Biochemist: The target is a DUF6943 family protein from Flammeovirgaceae: MYLIQSYSVNSSLQADFYIQSKGVNAGKPMREPSANCFIVLTDRSQLLPDYFYYMVLAAFNTGIFRKYLSGSVIPFLTQKDFSKALLEYYKRGG

The starting antibody Fv, numbered sequentially along each chain, is: VH: QVQLVQSGAEVKKPGSSVKVSCKAFGGTNIDLDYSWVRQAPGQGLEWMGRIDPDDGETNYAQKFQGRVTLIADKSTNTAYMELSSLRSEDTAVYYCAGTQGSGGPLYFEIWGQGTMVTVSS VL: DIQMTQSPSSLSASVGDRVTITCRASQGVSRFVAWYQQKPEKAPKSLIYATSYLQSGVPSRFSGSGSGTDFTLTISSLQPEDFATYYCQQIYSLPPTFGGGTKVEIK

Structural biologist: The structures are models, so every effect on binding is predicted rather than measured.

Biochemist: What happens with VH aspartate 52 to isoleucine and VL phenylalanine 32 to tyrosine?

Structural biologist: They are expected to reduce affinity sharply, and the complex cannot be modelled reliably. In the parent, VH Asp52 in CDR-H2 forms salt bridges with target Lys80 and Lys84, which isoleucine cannot do. VL Phe32 in CDR-L1 rests against target Met1, Leu3, Thr42 and Asp43, where a hydroxyl might not fit.

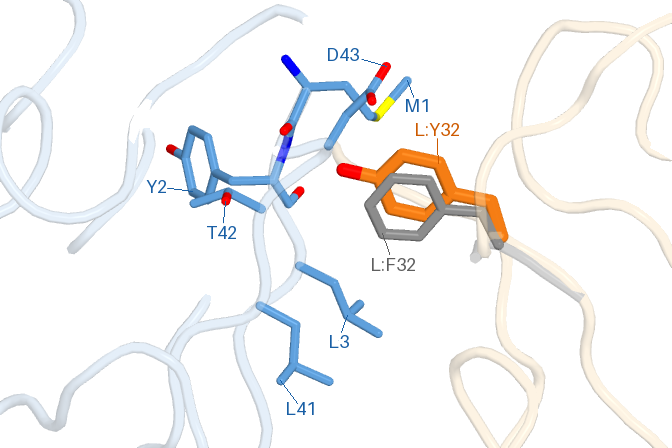
VL phenylalanine 32 to tyrosine, overlaid on the parent's pose near target Met1 and Asp43, with the old side chain gray, the new orange and the target blue. The close-ups each come from a single predicted structure, whose polar contacts are dashed; the text follows the consensus of the predictions, so the two can differ.

Biochemist: And VH aspartate 33 to tyrosine with VL tyrosine 53 to phenylalanine?

Structural biologist: Predicted affinity hardly changes, so the parent stays. VH Tyr33 replaces a salt bridge to target Lys80 with packing. VL Phe53, in CDR-L2, loses the hydrogen bond to target Gln14's backbone but still covers Leu13, Ile39 and Leu41. The ring may matter more than its hydroxyl.

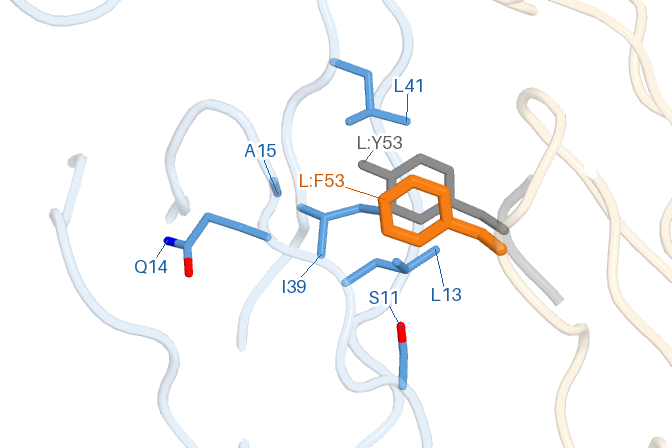
VL tyrosine 53 to phenylalanine beside target Leu13, Gln14, Ile39 and Leu41.

Biochemist: What about VH asparagine 29 to tyrosine and aspartate 31 to asparagine, in CDR-H1?

Structural biologist: The modelled interaction gets stronger, making this the parent. VH Tyr29 gives up a hydrogen bond to target Ser70 but spreads across Ser70, Phe76 and Thr78. VH Asn31 keeps the hydrogen bond to Thr78 and loses the salt bridge to Lys80. Removing its charge may relieve repulsion from target Asp81.

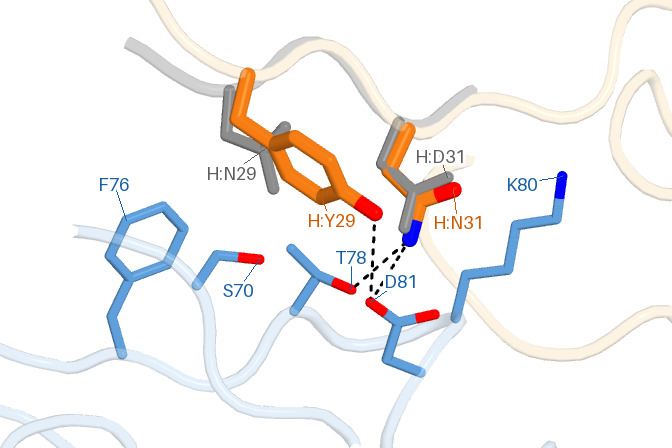
VH asparagine 29 to tyrosine and aspartate 31 to asparagine near target Phe76, Thr78 and Asp81.

Biochemist: Next come VH aspartate 52 to histidine and tyrosine 107 to lysine, plus VL tyrosine 49 to phenylalanine and alanine 50 to leucine.

Structural biologist: The calculation strongly disfavors them and finds no dependable pose. VH position 52 again loses its negative charge, and VH Tyr107's ring no longer covers target Gln5. The VL mutations alter side chains facing target Leu3 and its strand neighbors. Any could contribute.

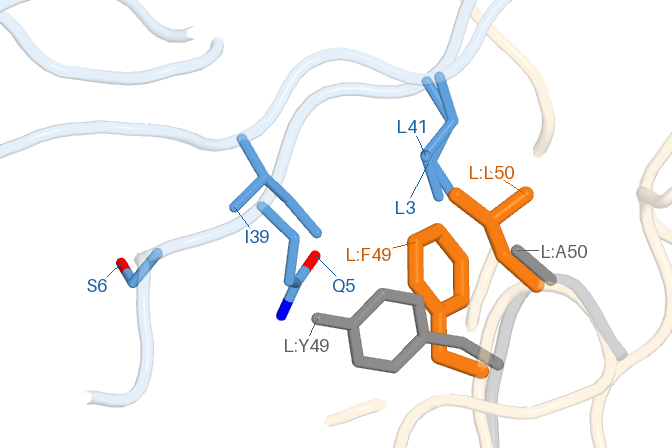
VL tyrosine 49 to phenylalanine and alanine 50 to leucine, overlaid on the parent's pose near target Leu3, Ile39 and Leu41.

Biochemist: How do VH aspartate 54 to asparagine and VL phenylalanine 32 to histidine fare?

Structural biologist: They are expected to hurt badly, leaving the binding mode uncertain. VH Asp54 also pairs with target Lys80 and Lys84, and asparagine keeps its shape without its charge. Histidine puts a more polar ring beside target Met1 and Leu3.

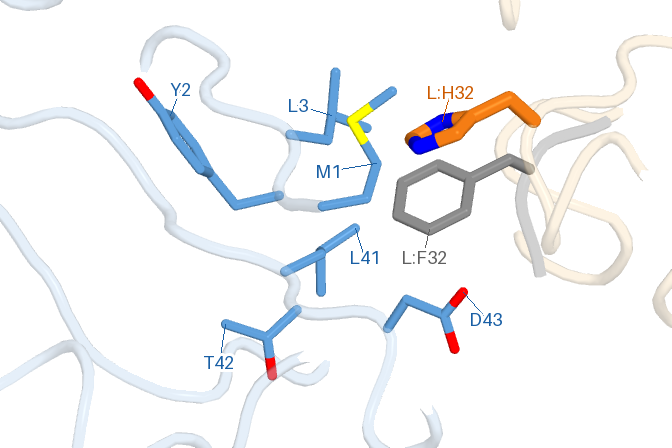
VL phenylalanine 32 to histidine near target Met1, Leu3 and Asp43.

Biochemist: And VH aspartate 54 to leucine with VL phenylalanine 32 to isoleucine?

Structural biologist: The modelled interaction gets much weaker, again without a trustworthy pose. Leucine offers the target's lysines no charge, and isoleucine lacks phenylalanine's flat face. Since both positions change together, their effects can't be separated.

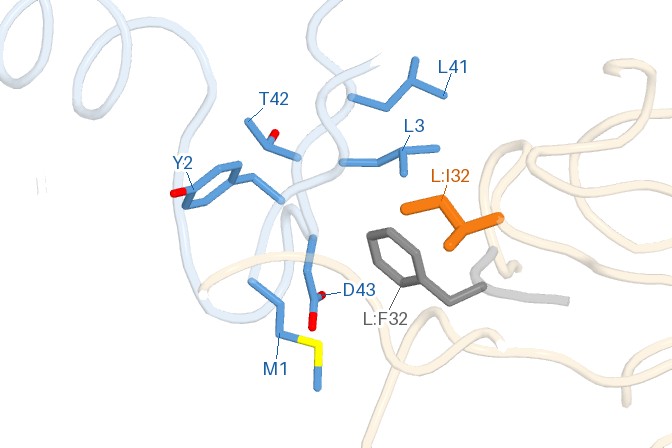
VL phenylalanine 32 to isoleucine near target Met1, Leu3 and Thr42.

Biochemist: What about VH glycine 101 to asparagine and VL serine 52 to lysine?

Structural biologist: These are expected to enhance affinity and are carried forward. VH Gly101, in CDR-H3, only grazes target Gln79 and Lys80, whereas asparagine hydrogen-bonds to the backbone of Ile4, plausibly anchoring the loop to that strand. VL position 52 just brushes target Leu13 either way. The gain comes despite VH Asp33 losing its salt bridge and VH Tyr107 its packing.

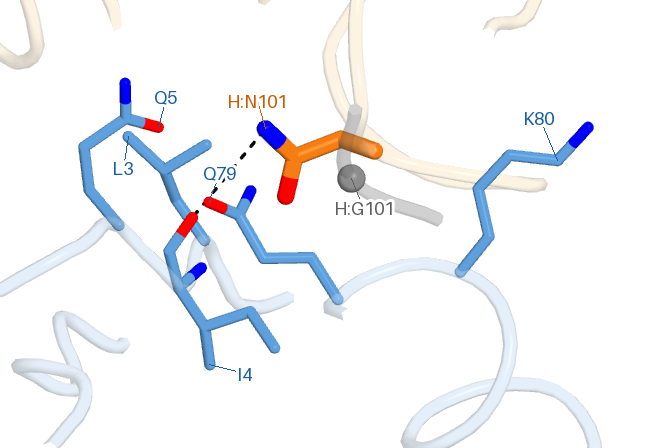
VH glycine 101 to asparagine near target Ile4, Gln79 and Lys80.

Biochemist: Then VH glutamine 100 to tyrosine with VL tyrosine 53 to valine?

Structural biologist: This mutant is heavily disfavored by the calculation. Like glutamine, VH Tyr100 lies against target Gln79 and bonds backbone to backbone with Lys80. VL Val53, however, reaches only Leu13, abandoning Gln14, Ile39 and Leu41. That uncovered hydrophobic patch is the likelier cause.

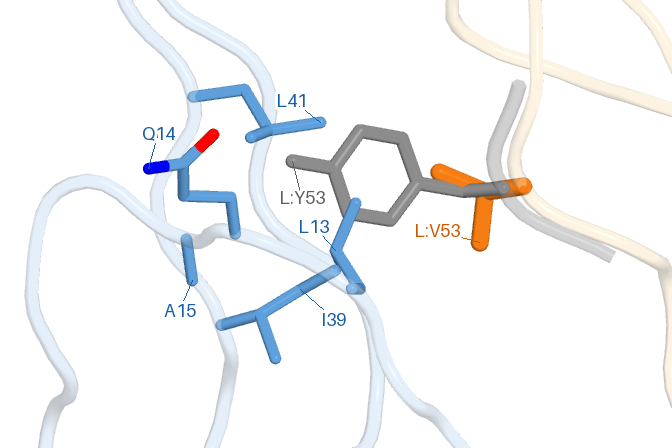
VL tyrosine 53 to valine near target Leu13, Ile39 and Leu41.

Biochemist: What if VH glutamine 100 to tyrosine accompanies VH glutamate 57 to lysine, threonine 99 to aspartate and phenylalanine 108 to leucine?

Structural biologist: That set is expected to help and becomes the parent. VH Tyr100 preserves glutamine's contacts, and the other new residues have no lasting contact with the target. VH Asp33 regains its salt bridge to Lys80, and VH Asn101 adds a hydrogen bond to Gln5, though VH Asn31 loses one to Lys80. The benefit may be indirect, with no single mutation earning credit.

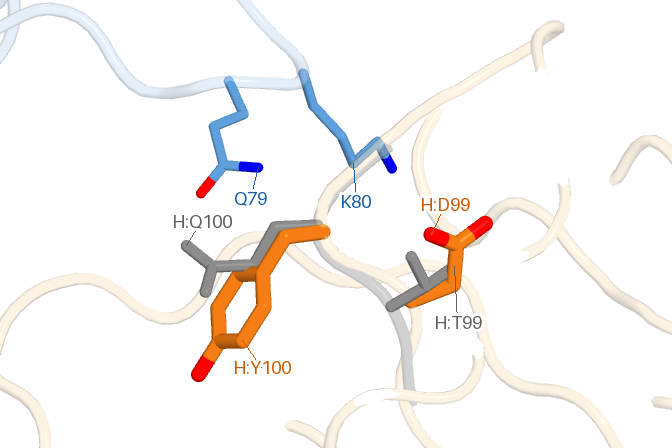
VH glutamine 100 to tyrosine and threonine 99 to aspartate, with target Gln79 and Lys80.

Biochemist: How about VH leucine 32 to phenylalanine, tyrosine 107 to serine and glutamate 109 to leucine, with VL tyrosine 53 to lysine?

Structural biologist: Expected affinity drops steeply, and no convincing pose emerges. VH Leu32 scarcely meets the target, but VH Tyr107 and Glu109 hold target Gln5 by packing and hydrogen bonding. Replacing them probably releases it, while VL Lys53 brings charge to the hydrophobic patch.

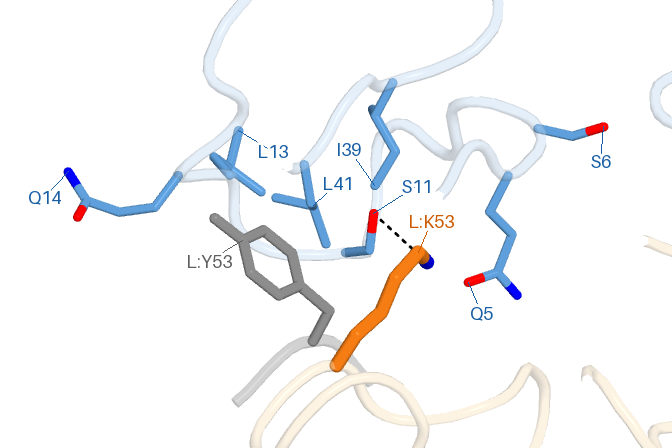
VL tyrosine 53 to lysine near target Leu13, Ile39 and Leu41.

Biochemist: And VH asparagine 101 to lysine with VH tyrosine 107 to tryptophan?

Structural biologist: The modelled interaction becomes far weaker. Tryptophan still leans on target Gln5, but VH Lys101 loses asparagine's packing on Leu3 and its hydrogen bonds to Ile4 and Gln5. A long, positive side chain may fit poorly so near target Lys80.

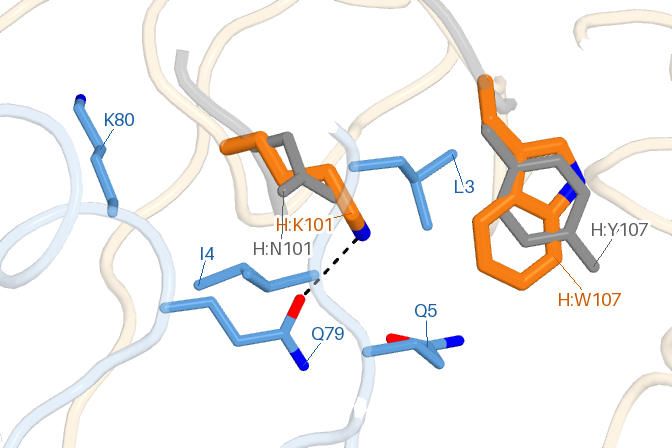
VH asparagine 101 to lysine and tyrosine 107 to tryptophan near target Ile4, Gln5 and Lys80.

Biochemist: What about VL alanine 50 to tyrosine and lysine 52 to isoleucine?

Structural biologist: They are expected to reduce affinity greatly. VL Ile52 touches target Leu13, as the lysine now does. VL Tyr50 gains packing on Leu41 and a hydrogen bond to Thr42's backbone, but VL Arg31 loses Leu41 and its salt bridge to target Asp16. The larger ring may displace a more useful neighbor.

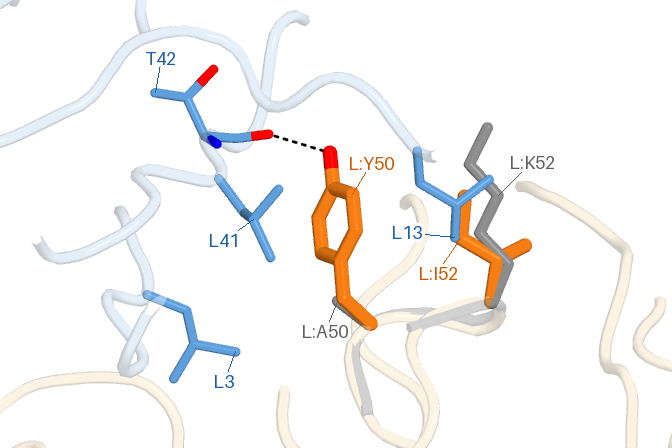
VL alanine 50 to tyrosine and lysine 52 to isoleucine near target Leu13, Leu41 and Thr42.

Biochemist: Suppose we revert VH tyrosine 29 to asparagine and VH asparagine 101 to glycine?

Structural biologist: The calculation is essentially indifferent, so the parent stays. VH Asn29 recovers its hydrogen bond to target Ser70 but leaves Thr78. With glycine at 101, VH Ser102 takes over Leu3 and the Ile4 backbone, and VH Gly103 bonds to target Tyr2. The loop apparently compensates, so neither replaced side chain looks essential.

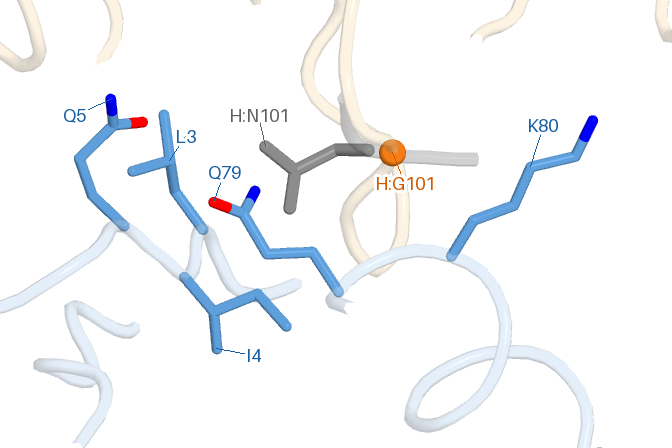
VH asparagine 101 to glycine near target Leu3, Ile4 and Gln79.

Biochemist: And tyrosine to phenylalanine at both VH 100 and VL 53?

Structural biologist: The modelled interaction stays about as strong, and the parent is retained. VH Phe100 loosens from target Gln79 and Lys80, while VH Gly103 gains a backbone bond to Tyr2. VL Phe53 again covers the hydrophobic patch without bonding to Gln14.

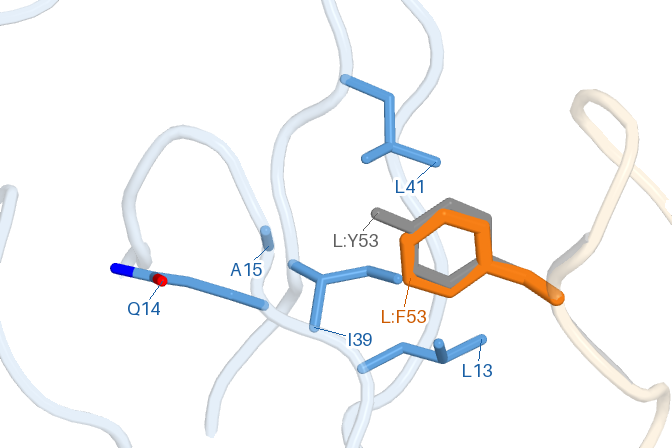
VL tyrosine 53 to phenylalanine near target Leu13, Gln14 and Ile39.

Biochemist: What of VH leucine 32 to tyrosine, proline 53 to threonine and asparagine 101 to phenylalanine, plus VL tyrosine 53 to serine?

Structural biologist: That combination is expected to hurt considerably. VH Thr53 gains a hydrogen bond to target Lys80, but VH Tyr100 loses its backbone bond there. Neither VH Tyr32 nor Phe101 settles against the target, and VL Ser53 only skims Ile39 and Leu41, probably too small to cover them.

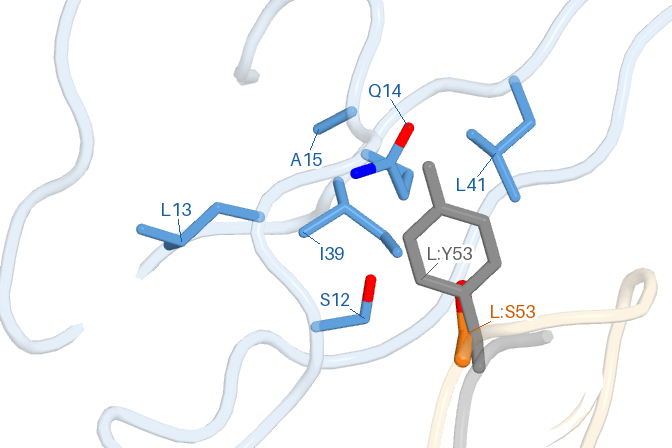
VL tyrosine 53 to serine near target Ser12, Ile39 and Leu41.

Biochemist: And VH asparagine 101 to aspartate with VL arginine 31 to glutamine?

Structural biologist: The calculation disfavors this, though less severely. VH Asp101 leaves target Leu3, Ile4 and Gln5 for Ser83, perhaps because it lacks asparagine's hydrogen-bond donor. VL Gln31 keeps the bond to Thr42's backbone but loses the Asp16 salt bridge and Leu41 packing.

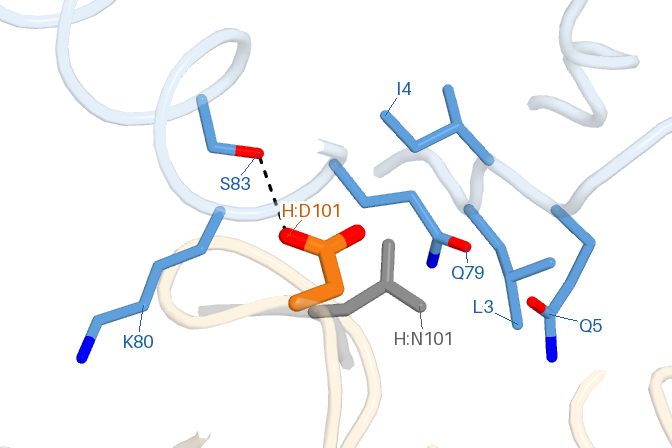
VH asparagine 101 to aspartate near target Ile4, Gln5 and Ser83.

Biochemist: Which design comes out best?

Structural biologist: The current parent, carrying VH Tyr29, Asn31, Lys57, Asp99, Tyr100, Asn101 and Leu108 with VL Lys52. It is confidently modelled and predicted to bind far better than the start: VH: QVQLVQSGAEVKKPGSSVKVSCKAFGGTYINLDYSWVRQAPGQGLEWMGRIDPDDGKTNYAQKFQGRVTLIADKSTNTAYMELSSLRSEDTAVYYCAGDYNSGGPLYLEIWGQGTMVTVSS VL: DIQMTQSPSSLSASVGDRVTITCRASQGVSRFVAWYQQKPEKAPKSLIYATKYLQSGVPSRFSGSGSGTDFTLTISSLQPEDFATYYCQQIYSLPPTFGGGTKVEIK

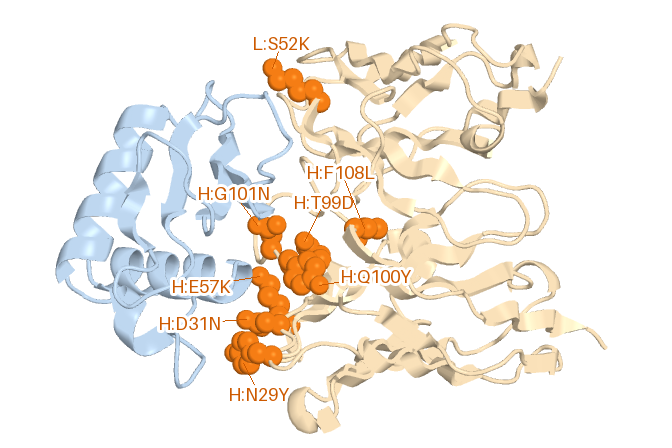
The whole final complex, with the target pale blue, the binder pale orange and mutated side chains as orange spheres.

Biochemist: So what does this target want?

Structural biologist: Allowing that mutations always come in groups, the predictions favor aspartates at VH 52 and 54 facing target Lys80 and Lys84, and an aromatic ring at VL 53 over Leu13, Ile39 and Leu41. They favor keeping VL Phe32 against Met1, VL Arg31 paired with Asp16, and VH Tyr107 and Glu109 on Gln5. Neutral asparagine seems to suit VH 31 near Asp81, and asparagine or glycine at VH 101 lets CDR-H3 bond to Ile4's backbone. They argue against neutralizing those aspartates, shrinking or charging VL 53, enlarging VL Ala50, or putting bulk or charge at VH 101.